Editing a nanobody against the Providencia chaperone FimC

The target is the chaperone protein FimC from Providencia: MKKLTQLIFTIPLLAANFAAHSAGLHLEQTRLIINNANPDTTFTVVNDDSFPYLIQATVTNTIEGEKSSQVEVNPPLFGLDANSKFSPQVLLKEKNKLPSDTESLFFLSTRAIPAHKRSNDRSKNNKQIITMNIIIKVIYRPSHLAVPNNQIFQKVTLSKKDAQWQFDNPTPYYVTLVKIKLNQHDYGNSLILPPLSRMPLSEAPRNITHASWQVVNDYGGLSKVLTYPVSAGNNQ

The starting nanobody, numbered sequentially along its chain, is: DVQLVESGGGLVQPGGSLRLSCAASESFFRNNLAAWYRQGPGEQRELVAVILRSGAEFYADSVKGRFTISRDNAKNMVYLLMSNLRPEDTAVYYCNRNEDEPWGQGTQVTVSS

Modelled complex:
Amino acid sequence: MKKLTQLIFTIPLLAANFAAHSAGLHLEQTRLIINNANPDTTFTVVNDDSFPYLIQATVTNTIEGEKSSQVEVNPPLFGLDANSKFSPQVLLKEKNKLPSDTESLFFLSTRAIPAHKRSNDRSKNNKQIITMNIIIKVIYRPSHLAVPNNQIFQKVTLSKKDAQWQFDNPTPYYVTLVKIKLNQHDYGNSLILPPLSRMPLSEAPRNITHASWQVVNDYGGLSKVLTYPVSAGNNQ
Amino acid sequence: DVQLVESGGGLVQPGGSLRLSCAASESFFRNNLAAWYRQGPGEQRELVAVILRSGAEFYADSVKGRFTISRDNAKNMVYLLMSNLRPEDTAVYYCNRNEDEPWGQGTQVTVSS
């Protein structure tokens, strides 16, 4: 019996495509997909600043959890020179005990520490060193699972059961819902629906007559707007 | 094979100073960062200080202003100058770079009255 894991992921920092200023540190990817056919993928850290960073990169099982035993970054610590980029590897370890029929979710945490305190600028000594922690998803997708599309995303439903509104994800994929509106009001949070799971909505209206949402795809883009009730043309 | 040899640890009173040294093969630190780590009893190994190839220095908040990392490329040496030592600095200290294997035996630092 699979345990329903109620994971509400808040992303404290936006992905590498966050509206960065013309200079800065970012990732080129907003998520990574790995599988047995592509067991060693890369992500790219870009330093558009005029000073170097120290980068610490770690894969974890939850946003605040321990280092993963199944997925690692190589190298986990590196210097990143001014106006440069570097692409570390993200690797499945040789002992892969991940489910063969559903996706597994990990988090890549990239902590960047700037080096600008070496200057003789004493007027800025009280300015705190601002470290960044950019977190993106790492999804293990078993090789027999196709890239999910709108037909897959449409299988996610909103329903009321036992006086509780819930999303049902009958798919083998992690499905990230964004831009959720209930009765034309913003829900305010994104939801990550685990494979084959139901997620009760907290703070939902007693009755929902209309809802809409979008799903984040593999490339960080958004699906078509999905609705409750389901439109008649989408029942095919 | 890379060999890492840490030295310079010892017993010191609070407020005292120590200078740690790390010797490695020439290729280990060449064109790379160098770092000091420490591990207290029952704790995970933690990063203490880093010096980049460029000379940029980074420190854990707990040691900032008290510890200084340096390197001597001609001698293939990395150093950690520790001053104003506190009991919480008690640990085994290790040098490395990108958290690569292997690790040395470390050098024990004990700060106690």

All structures and binding outcomes here are computational predictions, and none comes from an assay.

The first candidate makes R53K and F58Y in the binder's CDR2, and predicted binding is improved. R53 has no lasting contact with the target, whereas K53 forms a salt bridge with target D81. Y58 keeps the phenylalanine's packing on target L54 and I113 but gives up P114 and A115. Nearby, binder L52 and A56 reach target A115, and A56 also meets H116. The charge pair and the adjusted loop could both contribute, so neither edit can take the credit. Both go into the parent sequence, the best design so far, on which the next candidate is built.

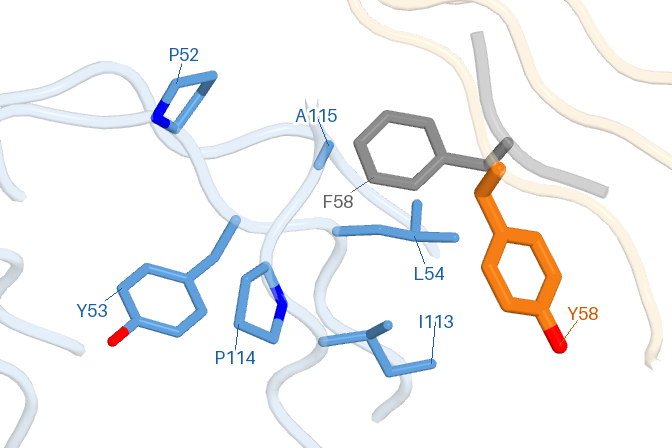
F58Y beside target L54, I113, P114 and A115, with the old side chain in gray, the new one in orange and target residues in blue. In every panel, a dashed line is a polar contact in that particular model; the text counts only contacts that most of the models share.

Candidate 2 combines L52F in CDR2 with E99P and D100L in CDR3, and predicted binding is improved. Binder F52 keeps the leucine's contacts with target P52, G79 and A115, and its broader ring extends to Y53 and L54. P99 rests on target P76, as the glutamate did. D100 has no stable partner, but L100 lies against target E72, N74 and P76, plausibly gaining from both nonpolar surface and the removal of a negative charge near E72.

Around these edits, binder S54 gains a hydrogen bond to target D81, binder N98 gains one to target N74, and binder A56 moves from target A115 and H116 to P52. The K53 salt bridge disappears, so the improved model does not depend on it. All three edits are carried forward.

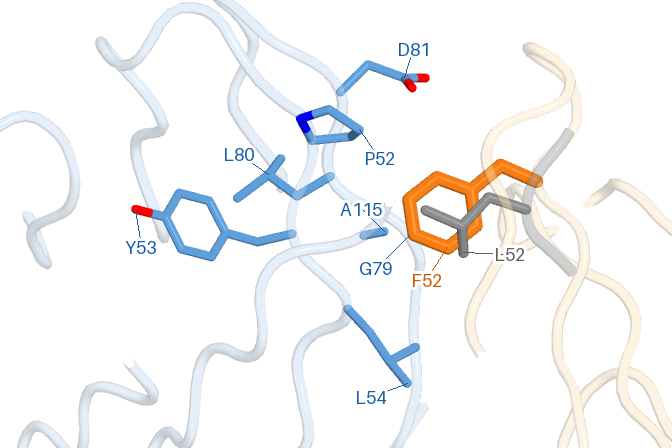
L52F among target P52, Y53, L54, G79 and A115.

Candidate 3 carries Y58F and P99D, and predicted binding is reduced. The edited residues keep their partners, target L54 and I113 for position 58 and P76 for position 99. The changes lie elsewhere: binder L33 leaves target L77, binder S54 loses its bond to D81, and A56 trades target P52 for A115. Binder N98 gains a bond to the L77 backbone and L100 reaches P75, apparently without compensating. Proline may help hold CDR3 in shape, but the missing tyrosine hydroxyl could matter too. The parent sequence stays.

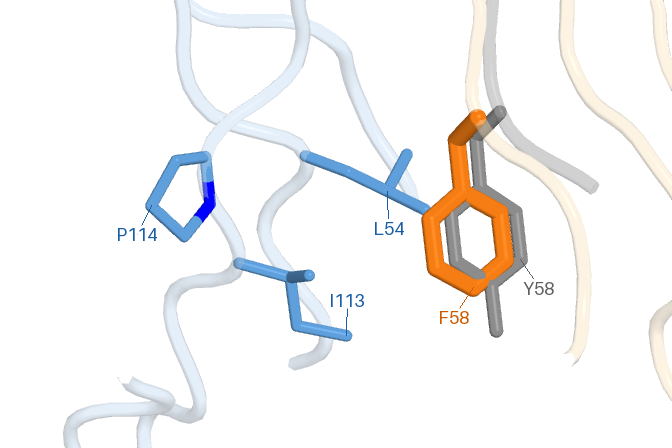
Y58F next to target L54, I113 and P114.

In candidate 4, S54L, A56P and L100F together are predicted to be very harmful. Binder P56 adds target A115, H116 and K117 to its contact with P52, and F100 adds target V73 to the leucine's partners. However, leucine at binder position 54 cannot make the serine's hydrogen bond and only grazes target D81 and K117. Putting a greasy group beside those charges may be costly, as may constraining CDR2 with proline. Touching more target residues does not ensure a better prediction.

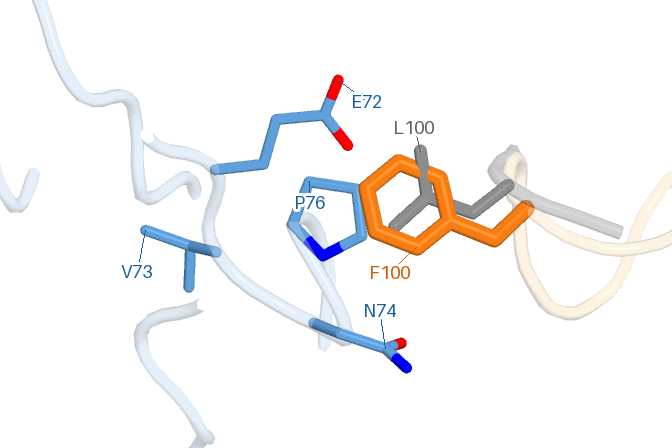
L100F against target E72, V73, N74 and P76.

Candidate 5 makes E57R and Y59F in CDR2, leaving predicted binding essentially unchanged. Binder E57 packs against target R118, forms a salt bridge with it, and makes a backbone-to-backbone hydrogen bond with H116. Arginine keeps only the backbone bond. Binder Y59 just brushes R118, and F59 has no persistent contact. Since even a charge reversal is tolerated, the salt bridge seems dispensable, perhaps because it is exposed to water. Neither edit is kept.

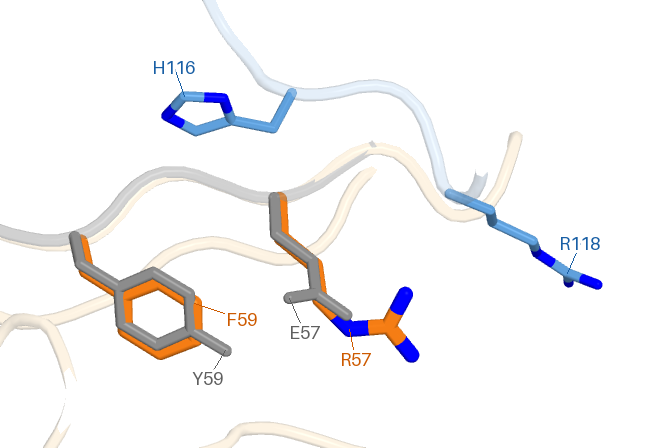
E57R and Y59F near target H116 and R118.

With E57S, Y59Q and N98T in candidate 6, predicted binding is sharply reduced. The complex has no reliable model, so only the old contacts can guide us. Positions 57 and 59 have already tolerated other substitutions, which casts suspicion on binder N98. Its amide hydrogen-bonds to target N74 and it packs against P75, an arrangement that the shorter, branched threonine may not reproduce. This is an inference, as serine and glutamine could carry costs of their own.

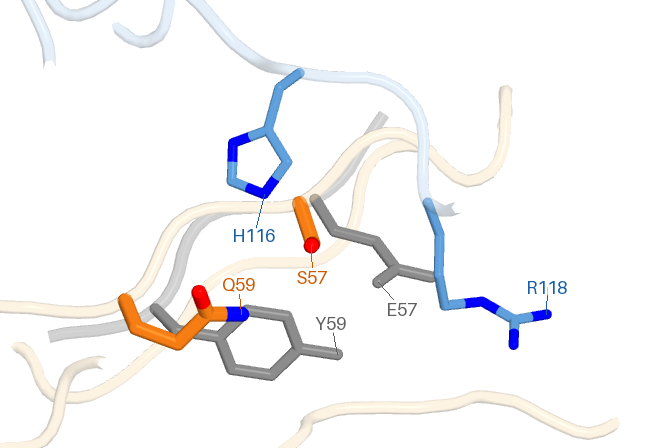
E57S and Y59Q with target H116 and R118.

Candidate 7 pairs L33A in CDR1 with Y58F. Predicted binding is greatly reduced, and the binder cannot be placed with confidence. In the parent sequence, L33 covers the hydrophobic target residues L77 and F78, while Y58 sits on target L54 and I113. Y58F was part of a milder loss in candidate 3, so trimming leucine to alanine, which would leave L77 and F78 less covered, is the likelier source of the extra damage.

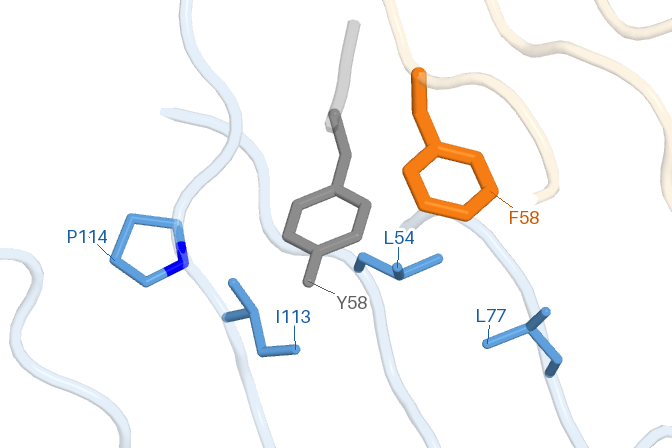
Y58F with target L54, L77, I113 and P114.

Candidate 8 introduces F29L and A34T in CDR1, and the pair is predicted to be helpful. Neither position contacts the target consistently, before or after. What changes is that binder N32 now packs against target F78. The edits may reshape or support the loop so that N32 sits closer, although the contacts do not show how, or which edit is responsible. Both join the parent sequence.

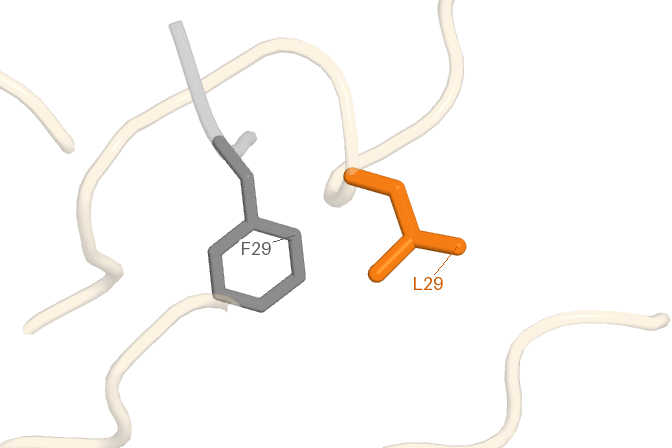
F29L, with the old binder laid onto the new pose and no target residue close enough to be drawn.

For candidate 9, Y58P and L100K, predicted binding is greatly reduced. No dependable pose emerges. Proline removes the ring that lies on target L54 and I113 and may distort the binder's backbone. Lysine might look like a partner for target E72, but it replaces a leucine that also packs on N74 and P76. Either edit could account for the loss.

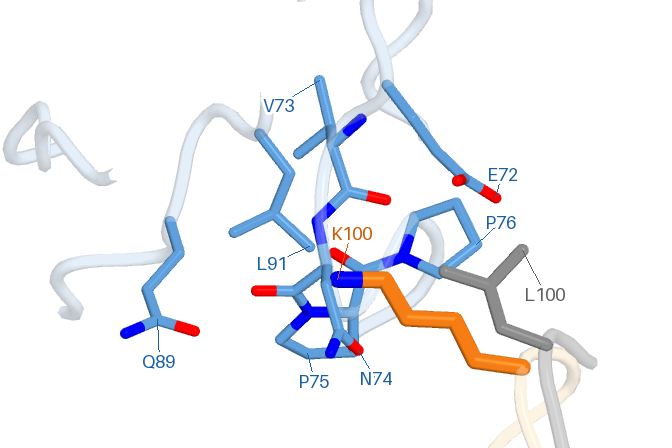
L100K near target E72, N74, P75 and P76, with the variant laid onto the earlier design's pose.

F52V and Y59L, in candidate 10, are predicted to be harmful. Binder V52 reaches only target G79, giving up the ring's contacts with P52, Y53, L54 and A115. Position 59 makes no lasting contact as either tyrosine or leucine. The simplest reading is that valine is too small to span this patch.

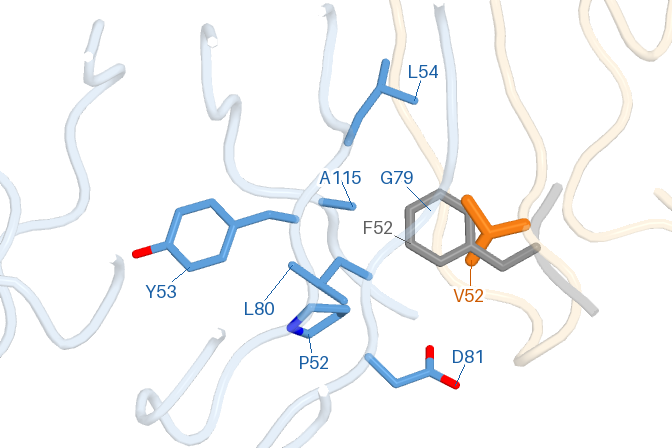
F52V among target P52, Y53, L54, G79 and A115.

Candidate 11 restores two starting residues through F52L and L100D, and predicted binding is reduced by a wide margin. Binder L52 retains only target G79, and D100 only P76. The binder also shifts on the target, parting its N32 from F78, its framework residue L47 from L77, and its S54 from D81. This suggests that F52 and L100 together help seat the rest of the interface.

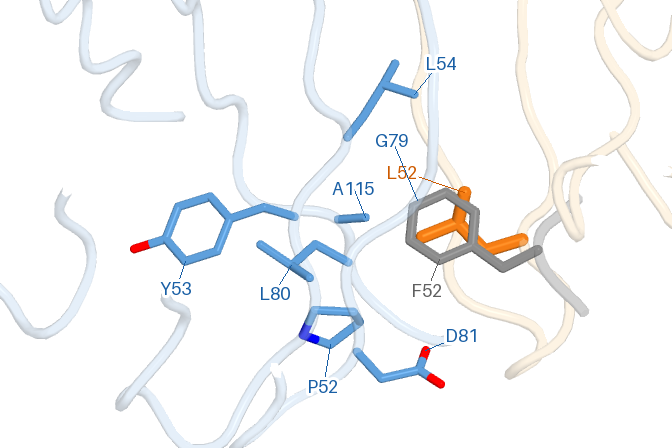
F52L with target P52, Y53, L54, G79 and A115.

Candidate 12 makes V50Y and F52I in CDR2, a combination predicted to be very harmful. Binder Y50 touches target L54 just as valine did, gaining no partner for its bulk. I52 holds target P52 and G79 but loses Y53, L54 and A115. A ring at position 50 evidently does not stand in for the one at 52, and it may crowd the site.

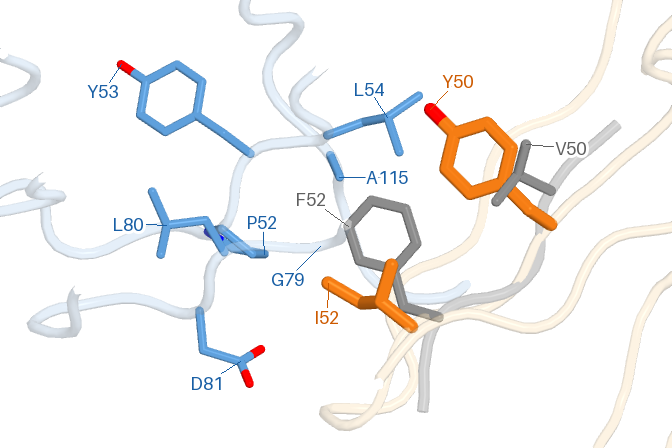
V50Y and F52I near target P52, Y53, L54 and G79.

With E57R and N98E, candidate 13 shows a large reduction in predicted binding. Its binding arrangement is too uncertain to read new contacts from. E57R, which gave up the salt bridge to target R118, was harmless alongside Y59F in candidate 5, so N98E is the stronger suspect. Glutamate is longer than asparagine, has no side-chain hydrogen-bond donor, and would bring a charge against target N74 and P75.

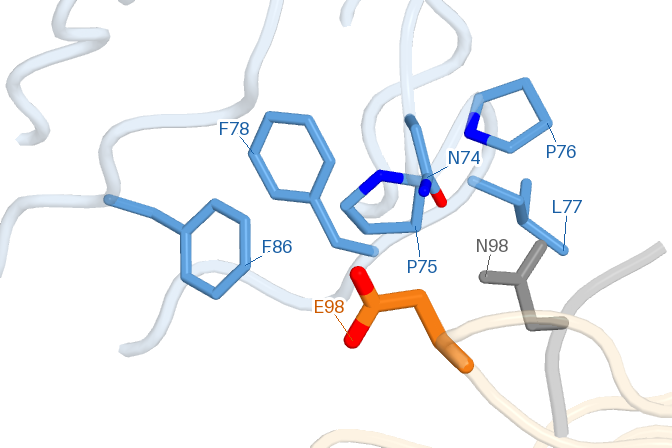
N98E near target N74, P75, P76 and L77, with the variant laid onto the earlier design's pose.

Candidate 14 changes CDR2 with F52T, E57P and Y58R, and predicted binding is strongly reduced. The model finds no trustworthy placement. The binder loses both rings that pack on target L54, and proline, lacking a backbone NH, may disrupt position 57's bond with target H116. Their separate costs cannot be resolved.

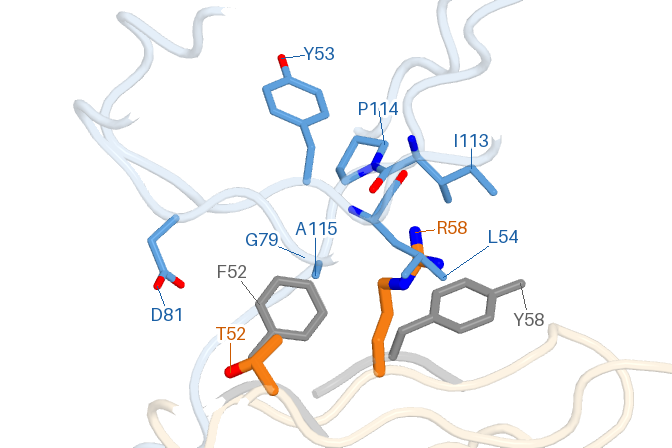
F52T and Y58R near target Y53, L54, G79 and I113, with the variant laid onto the earlier design's pose.

Candidate 15 puts P99E and L100D into CDR3, and predicted binding is reduced. Binder E99 keeps target P76 and adds L77, but D100 lets go of E72, N74 and P76. Binder N98 switches its hydrogen bond from target N74 to the L77 backbone, the partner it had at the start. Lost leucine packing, a looser loop and repulsion from target E72 are all plausible causes.

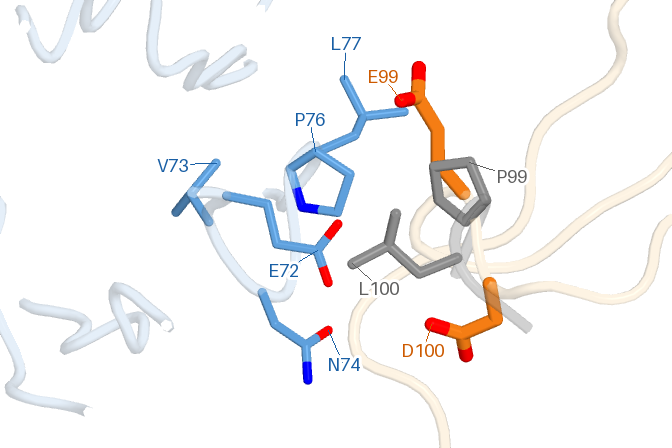
P99E and L100D beside target E72, N74, P76 and L77.

The best design overall is candidate 8, which carries F29L, A34T, L52F, R53K, F58Y, E99P and D100L. Its predicted binding is much improved over the start, and its interface is modelled with confidence.

Its sequence is: DVQLVESGGGLVQPGGSLRLSCAASESFLRNNLTAWYRQGPGEQRELVAVIFKSGAEYYADSVKGRFTISRDNAKNMVYLLMSNLRPEDTAVYYCNRNPLEPWGQGTQVTVSS

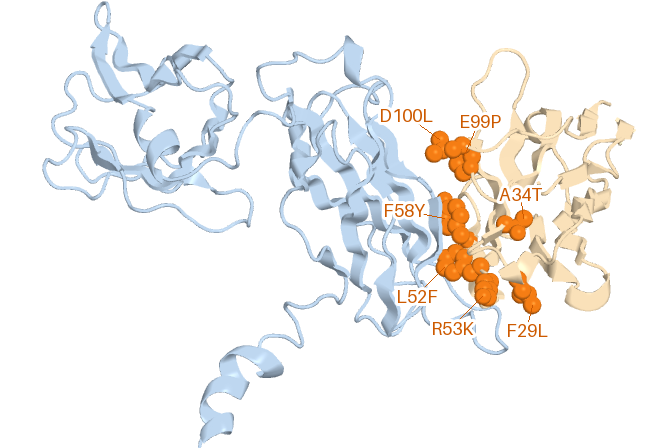
The final complex, with the target in pale blue, the binder in pale orange and side chains that differ from the start as orange spheres.

Against FimC, the predictions favor aromatic and nonpolar packing supported by a few well-placed hydrogen bonds, though every assignment is inferred from combined edits. In CDR2, they favor phenylalanine at 52 across target P52, Y53, L54, G79 and A115, tyrosine at 58 on target L54 and I113, and a compact valine at 50. Small residues suit binder positions 54 and 56, with serine bonding to target D81. Binder E57 makes a backbone bond to target H116, while its salt bridge appears optional.

The target's L77 and F78 are best covered by leucine at binder position 33, with framework L47 also on L77. Binder N32 packs on target F78, G79 and F86 and bonds to the G79 backbone, with L29 and T34 possibly supporting the loop indirectly. In CDR3, the predictions favor asparagine at 98 for target N74 and P75, proline at 99 on P76, and leucine at 100 along E72, N74 and P76. They disfavor designs that shrink binder positions 33 or 52, add bulk at 50 or 54, put proline at 56 to 58, replace N98, or place a charge at 99 or 100.